Biochemist: What surface does this nanobody cover on its target, a HicA-related toxin-antitoxin protein from Hyphomicrobiales?

The target sequence is MPLPGEDAGAPVPMSSKRLEKMRTNPRNDWTIEDIVKVCRDLGMNCHRPSSGSHYTVSSGFLVGALTVPYKRPIKPVYIRQLVSLADAHVRASSGGAGE

The starting nanobody is QVQLQESGGGLVQPGGSLRLSCAASGSISRINVMGWYRQTPGNQRELVATITSDGNIYYADSLKGRFTISRENAENTVYLQMNSLKPEDTAIYYCKYETVGRWSPGPSYWGQGTQVTVSS

Structure prediction before any mutation:
Amino acid sequence: MPLPGEDAGAPVPMSSKRLEKMRTNPRNDWTIEDIVKVCRDLGMNCHRPSSGSHYTVSSGFLVGALTVPYKRPIKPVYIRQLVSLADAHVRASSGGAGE
Amino acid sequence: QVQLQESGGGLVQPGGSLRLSCAASGSISRINVMGWYRQTPGNQRELVATITSDGNIYYADSLKGRFTISRENAENTVYLQMNSLKPEDTAIYYCKYETVGRWSPGPSYWGQGTQVTVSS
Repeated sequence: MPLPGEDAGAPVPMSSKRLEKMRTNPRNDWTIEDIVKVCRDLGMNCHRPSSGSHYTVSSGFLVGALTVPYKRPIKPVYIRQLVSLADAHVRASSGGAGE
Repeated sequence: QVQLQESGGGLVQPGGSLRLSCAASGSISRINVMGWYRQTPGNQRELVATITSDGNIYYADSLKGRFTISRENAENTVYLQMNSLKPEDTAIYYCKYETVGRWSPGPSYWGQGTQVTVSS
């Protein structure tokens, strides 16, 4: 699985317009592909185990992982949890610079 | 209080390899994040890689494919394997330890740094 940013040009600020849409409308018809795209944009890990019906989402700055069943549509509780994890990821990635 | 001891830096030719080590001691939290940062004169420290106590990893985009972070939890030690080194990798490499990675920032600690110089 390619690492985030393997096809990178200039550094891109950690942001995701899709995440912002998820924050404002977690009840929308979100799919696991949407979650994968958010993870790619932010440099988060998104992994499907070789067997099972869920994805694991995690951050290299944070202990723990979010387990997301991939059945469409993704239930709003998982979208809210993803937003929370992503916000913590962005904060943690910023806290290390410049010290 | 946590103390960090870095080792493994030095002078190496372009294309060479080095393995950095950082051992943490003191009041070690089971839930922590360790990582490597580097700094050149006149610049801010830049992230290289992080690894959490449960194995979650992040690499900075510019360094992917050449560097590998790993850790040994029984020893509270983090490693950075640096391959295919280039002159632009010349920097002081600092180890960082942070006790809380998810909710609120806990104390963070820095090593004193180890110099890596890549020069022909």

Structural biologist: It covers a loop with exposed backbone and hydrophobic side chains, target residues Ser59 to Gly64, plus a neighbouring strand and the C-terminal tail. Every structure and outcome here comes from computation, not from measured binding. Numbering runs sequentially along each chain, without an antibody scheme.

Biochemist: One candidate combines T52S, D54K, G101K and S104T. What do the original residues touch?

Structural biologist: In CDR2, Thr52 rests against target Gly60, Leu62 and Val63, while Asp54 contacts target Val63 and hydrogen-bonds to the Gly64 backbone. Neither CDR3 residue has a steady partner. The set is predicted to weaken binding greatly, leaving no reliable pose. Lysine probably cannot reproduce aspartate's bond, but the blame cannot be divided.

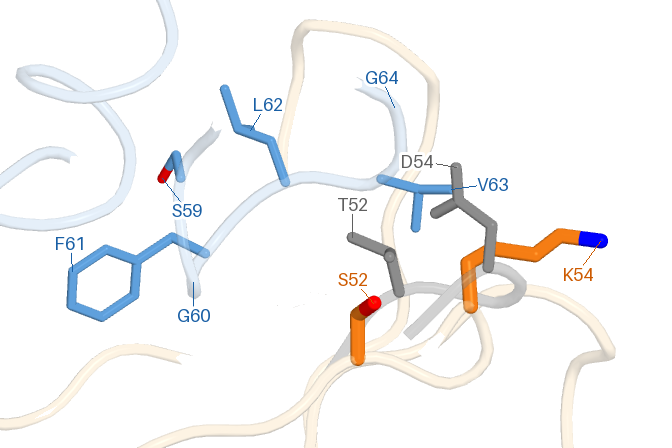
T52S and D54K beside target Ser59 to Gly64, with old side chains gray, new ones orange and target residues blue. Dashes in these pictures mark polar contacts in a single prediction; the discussion ignores those that don't recur across predictions.

Biochemist: What about T52S alone, at that same loop contact?

Structural biologist: It is predicted to weaken binding, and the pose becomes uncertain. Serine lacks threonine's methyl group, whose packing may matter in this starting design.

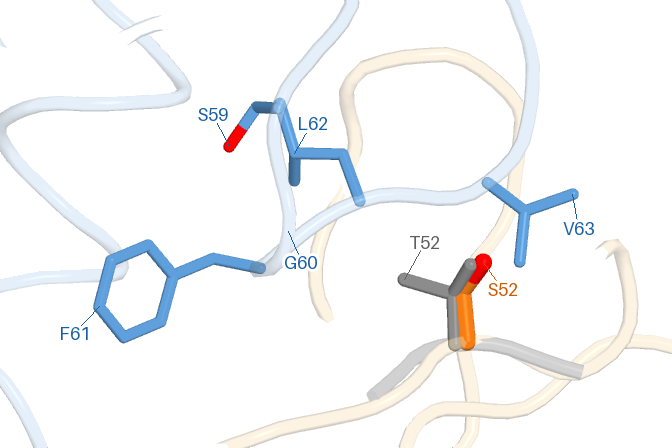
T52S beside target Ser59 to Val63.

Biochemist: And T52S with G101K, at the glycine that has no steady contact?

Structural biologist: Predicted binding weakens sharply, with no dependable pose. Lysine seems to add a cost here, though the contacts do not explain it.

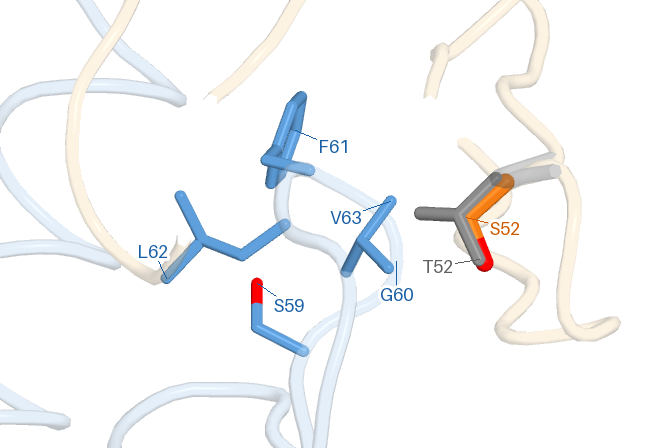
T52S near target Gly60, Leu62 and Val63.

Biochemist: How does N56W fare in CDR2?

Structural biologist: Asn56 hydrogen-bonds to the backbone of target Ser59, Leu62 and Gly64. Tryptophan is predicted to weaken binding severely. No pose is convincing, and the indole may simply be too bulky beside this loop.

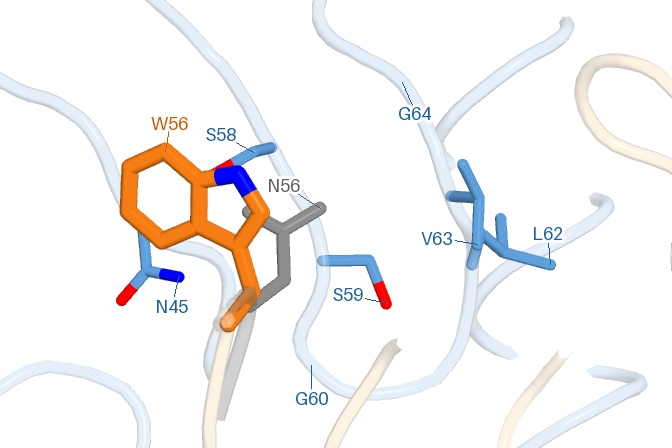
N56W beside target Ser59, Leu62 and Gly64.

Biochemist: Two residues along, what does Y58T do?

Structural biologist: Tyr58 lies against target Gly43, Gly60 and Phe61. The replacement is predicted to weaken binding greatly, and the complex loses its defined arrangement. Glycines leave room for a flat ring to approach the backbone, a surface threonine probably cannot cover.

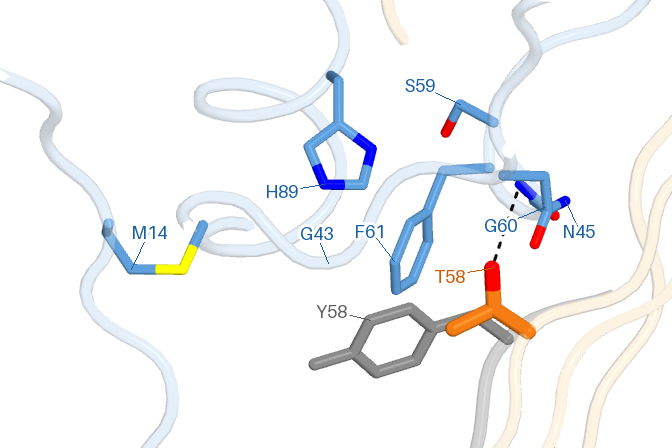
Y58T among target Gly43, Gly60 and Phe61.

Biochemist: What happens with D54Q?

Structural biologist: It replaces the aspartate that meets target Val63 and Gly64, and the prediction is much weaker binding, without a settled pose. Glutamine is longer and uncharged, and either difference could spoil the backbone hydrogen bond.

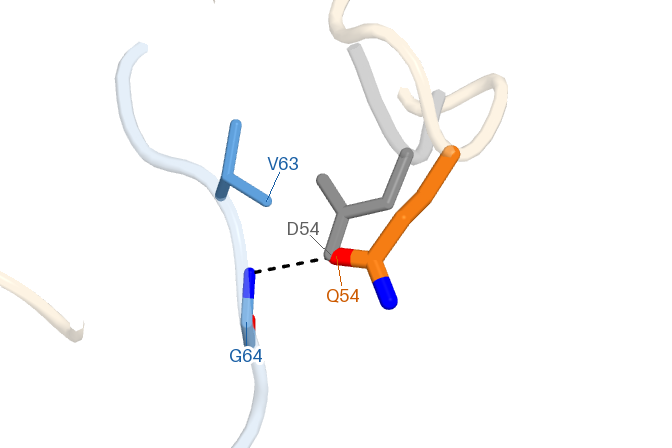
D54Q next to target Val63 and Gly64.

Biochemist: Take D54S, I57V, G101N and R102Y together.

Structural biologist: Besides Asp54's contacts, this involves Ile57, whose backbone bonds to target Asn45, and two CDR3 residues lacking steady partners. Binding is predicted to weaken markedly, and no trustworthy pose remains. Valine keeps the same backbone groups, so I suspect the missing aspartate, without being able to isolate it.

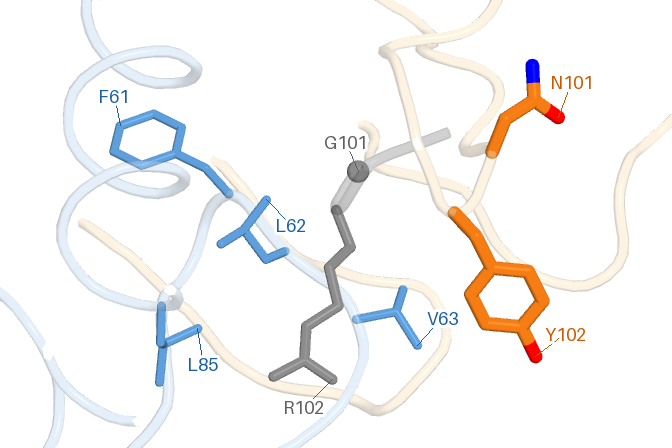
R102Y and G101N, laid onto the earlier pose, with target Phe61, Leu62, Val63 and Leu85.

Biochemist: What of N32H, T50D, N56D and S108R?

Structural biologist: Thr50 bonds to the backbone of target Gly60 and touches Phe61, and Asn56 makes its backbone bonds. Asn32 only grazes target Val63, as Ser108 does target Glu99. This candidate is predicted to weaken binding drastically, with its placement unresolved. The new aspartates may be costly to bury, and they cannot donate hydrogen bonds to backbone carbonyls.

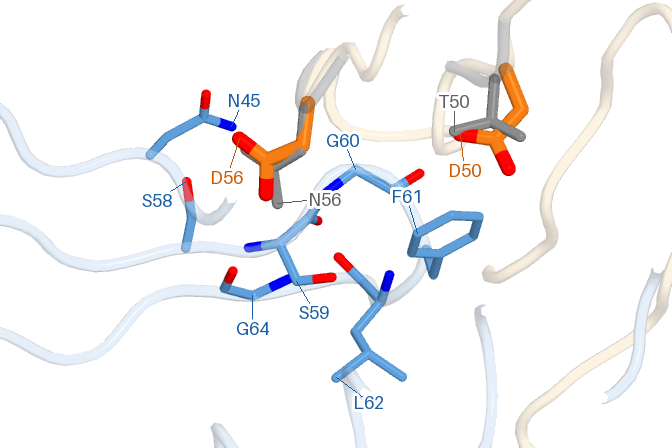
N56D and T50D, laid onto the earlier pose, near target Ser59 to Leu62 and Gly64.

Biochemist: And D54E, at the contact with target Val63 and Gly64?

Structural biologist: Glutamate is predicted to weaken binding, though less than glutamine, and again the pose is unreliable. Keeping the charge may help, but the extra methylene probably misplaces the carboxylate.

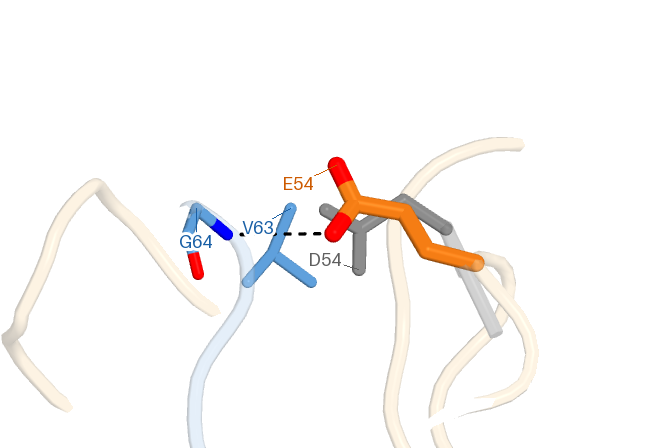
D54E beside target Val63 and Gly64.

Biochemist: Another candidate pairs I31N with P105V.

Structural biologist: Ile31 in CDR1 touches target Val63, and Pro105 in CDR3 has no steady contact. The pair is predicted to strengthen binding and becomes the working design. Asn31 still meets Val63, while Val105 reaches target Ala92 in a helix. Thr52 loses target Val63, and binder Trp110 lets go of target Glu99. New hydrophobic packing or a reshaped CDR3 could explain the gain, but neither replacement is tested alone.

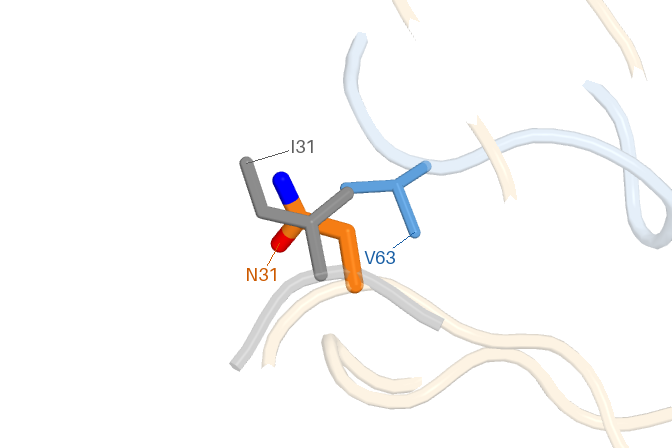
I31N against target Val63.

Biochemist: On that background, what does G101K do?

Structural biologist: Gly101 still has no steady partner, and predicted binding is essentially unchanged. Lysine finds no partner either, and Val105 loses target Ala92. The position seems tolerant here, but the working design stays as it is.

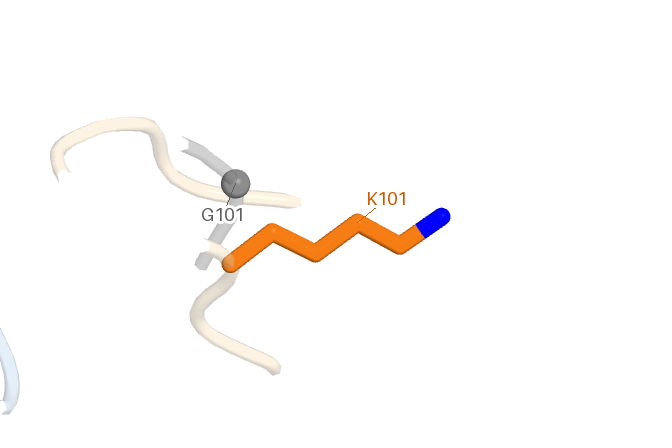
G101K, with no target residue close enough to be drawn.

Biochemist: And T52S on this working design?

Structural biologist: Thr52 now sits against target Gly60, Phe61 and Leu62. Serine leaves predicted binding about level and is not kept. It touches target Val63, while binder Val33 gains target Phe61 and Leu62, and Tyr58 loses target Gly60. Repacking may offset the missing methyl, so its earlier cost appears to depend on context.

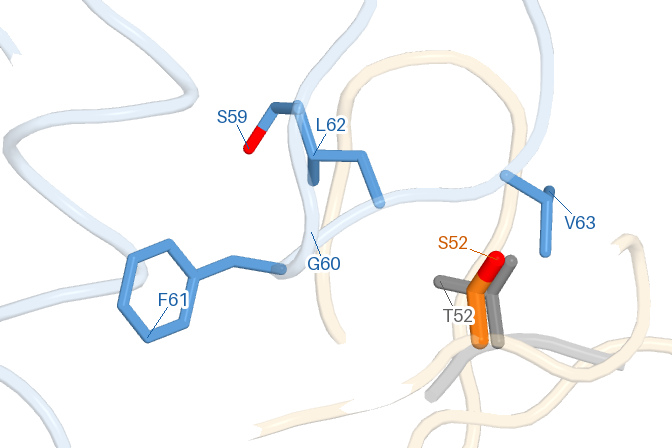
T52S alongside target Ser59 to Val63.

Biochemist: Suppose T52S, N56P, G101K and S104R come together.

Structural biologist: Thr52 and Asn56 hold the target loop as described, Gly101 has no steady contact, and Ser104 brushes target Leu62. The combination is predicted to strengthen binding, and all four carry forward. Ser52 bonds to the Leu62 backbone, and Pro56 nestles against target Ser58 and Ser59. Lys101 and Arg104 add no firm contact. Val33 gains target Phe61 and Leu62, Tyr58 trades target Gly60 for Met14, and Val105 loses target Ala92. Proline may stiffen CDR2 while serine takes over some of asparagine's bonding, but the credit belongs to the set.

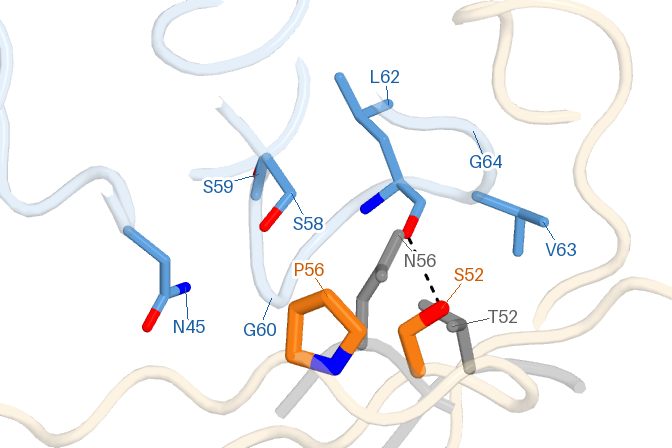
N56P and T52S near target Ser58, Ser59 and Leu62.

Biochemist: What about S52A, where serine bonds to target Leu62?

Structural biologist: The prediction shows little change in binding, and serine stays. Alanine only skims the loop, while Val105 regains target Ala92. The hydroxyl seems dispensable here, so its bond is unlikely to account for the previous gain alone.

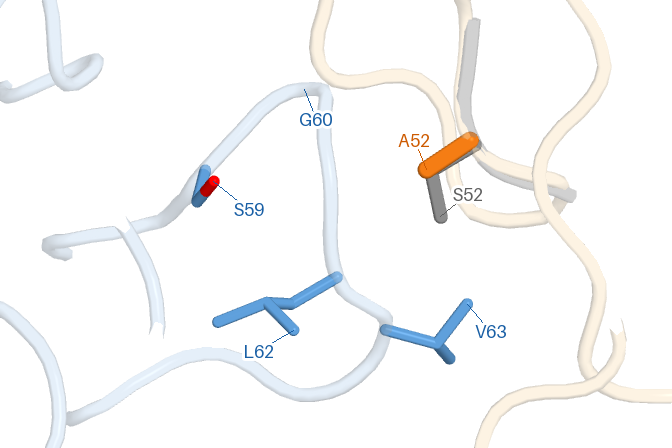
S52A beside target Ser59, Gly60, Leu62 and Val63.

Biochemist: Next door, how does S53P do?

Structural biologist: Ser53 makes only glancing contact with target Val63. Proline is predicted to weaken binding greatly. It does pack against Val63, and Val105 reaches target Ala92, but Asp54 loses Val63 and binder Trp103 loses target Leu62. Its rigid ring may distort the CDR2 turn, costing more than it adds.

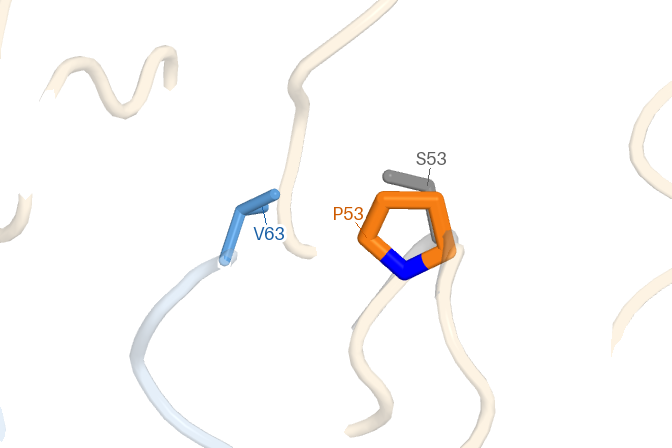
S53P against target Val63.

Biochemist: Consider T50V, P56G, K96I and W103V.

Structural biologist: Thr50 holds target Gly60 and Phe61, Pro56 meets target Ser58 and Ser59, and binder Lys96 grazes target Gly95 and Gly96. Trp103 in CDR3 lies among target Leu62, Leu66, Ser84 and Leu85 and bonds to the Gly64 backbone. Much weaker binding is predicted, with no credible pose. Valine can neither fill tryptophan's space nor form side-chain hydrogen bonds at 50 or 103, and glycine may loosen CDR2. Any of these could contribute.

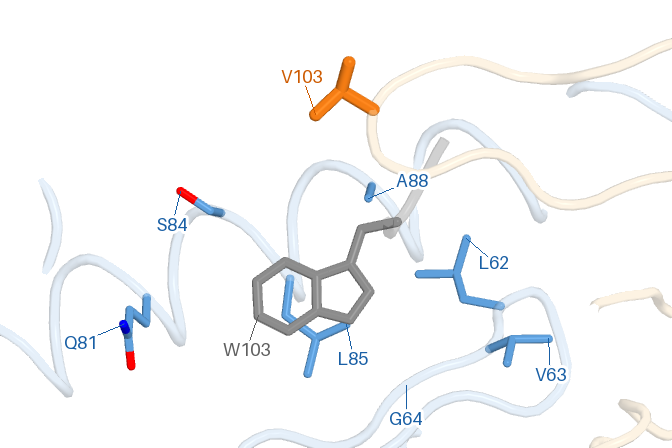
W103V, laid onto the earlier pose, among target Leu62, Gly64, Ser84 and Leu85.

Biochemist: What comes of D54G, P56N, V100T and S108T?

Structural biologist: Asp54 and Pro56 grip the target loop, Val100 packs against target Leu62 and Val63, and Ser108 has no steady partner. Together the replacements are predicted to weaken binding heavily, leaving the pose undetermined. Asparagine served at 56 earlier, so the lost carboxylate or a hydroxyl facing hydrophobic residues may matter more.

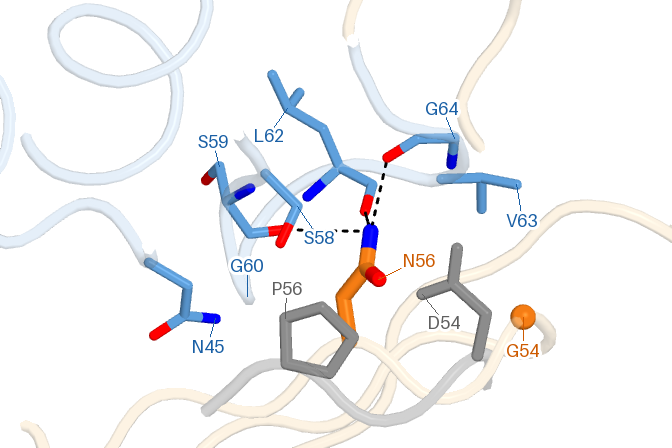
P56N and D54G near target Ser58, Ser59, Val63 and Gly64.

Biochemist: And D54A, P56N, I57A and V105P?

Structural biologist: The same two loop contacts are involved, plus Ile57, bonded to target Asn45, and Val105, which lightly touches target Phe61, Leu62 and Ala92. This too is predicted to weaken binding greatly, and no clear pose emerges. Alanine cannot make Asp54's bond, but the set also reverses two adopted replacements, so the cause is ambiguous.

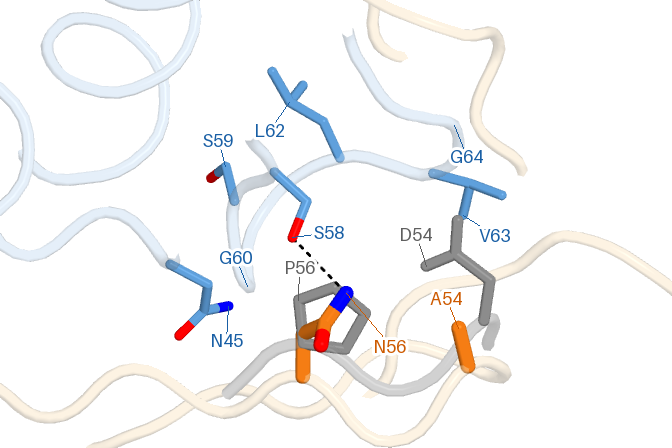
P56N and D54A beside target Ser58, Ser59, Val63 and Gly64.

Biochemist: What does E98T do in CDR3?

Structural biologist: Glu98 has no steady contact with the target. Threonine is predicted to strengthen binding and joins the working design. It has no steady contact either, although Val105 regains target Ala92. That contact also returns in candidates that do not improve, so it is an insufficient explanation. Removing the charge might help CDR3 settle.

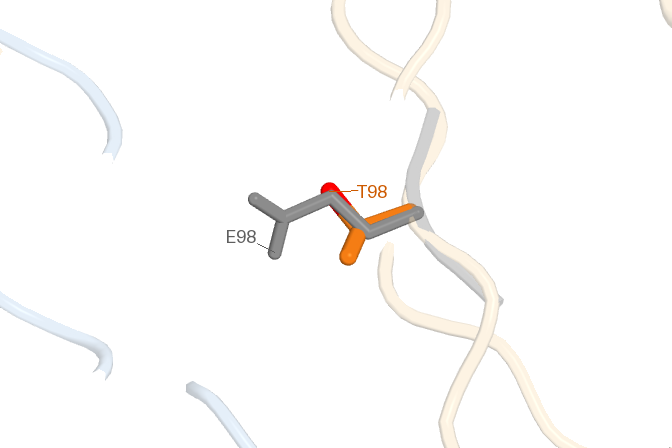
E98T, with no target residue near enough to be drawn.

Biochemist: Which design is best overall?

Structural biologist: That one, carrying I31N, T52S, N56P, E98T, G101K, S104R and P105V. It is predicted to bind far more strongly than the start, with a confidently modelled interface.

Its sequence is QVQLQESGGGLVQPGGSLRLSCAASGSISRNNVMGWYRQTPGNQRELVATISSDGPIYYADSLKGRFTISRENAENTVYLQMNSLKPEDTAIYYCKYTTVKRWRVGPSYWGQGTQVTVSS

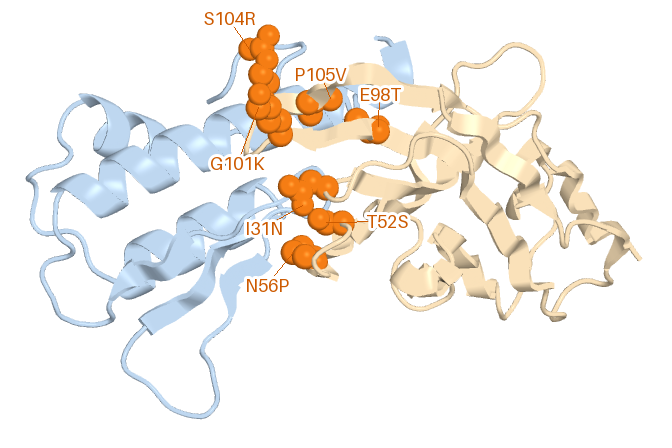
The whole final complex, with the target pale blue, the binder pale orange and side chains that differ from the start as orange spheres.

Biochemist: So what does this target want from a binder?

Structural biologist: The predictions favor a close fit around its Ser59 to Gly64 loop. Single replacements support a short carboxylate at binder position 54, for target Gly64, and an aromatic ring at 58, against target Gly43 and Phe61. Position 56 suits a compact residue, with proline in the best combination, and 52 takes small side chains, depending on context.

Contacts also point to Thr50's hydroxyl, Ile57's backbone, and hydrophobic Val33, Leu47 and Val100 around target Phe61 to Val63. Trp103 bridges the loop and a target helix, and Val105 reaches target Ala92, though these roles are not tested singly. Threonine is favored over glutamate at 98.

The predictions argue against lengthening Asp54, shrinking Tyr58, or placing tryptophan at 56 or proline at 53.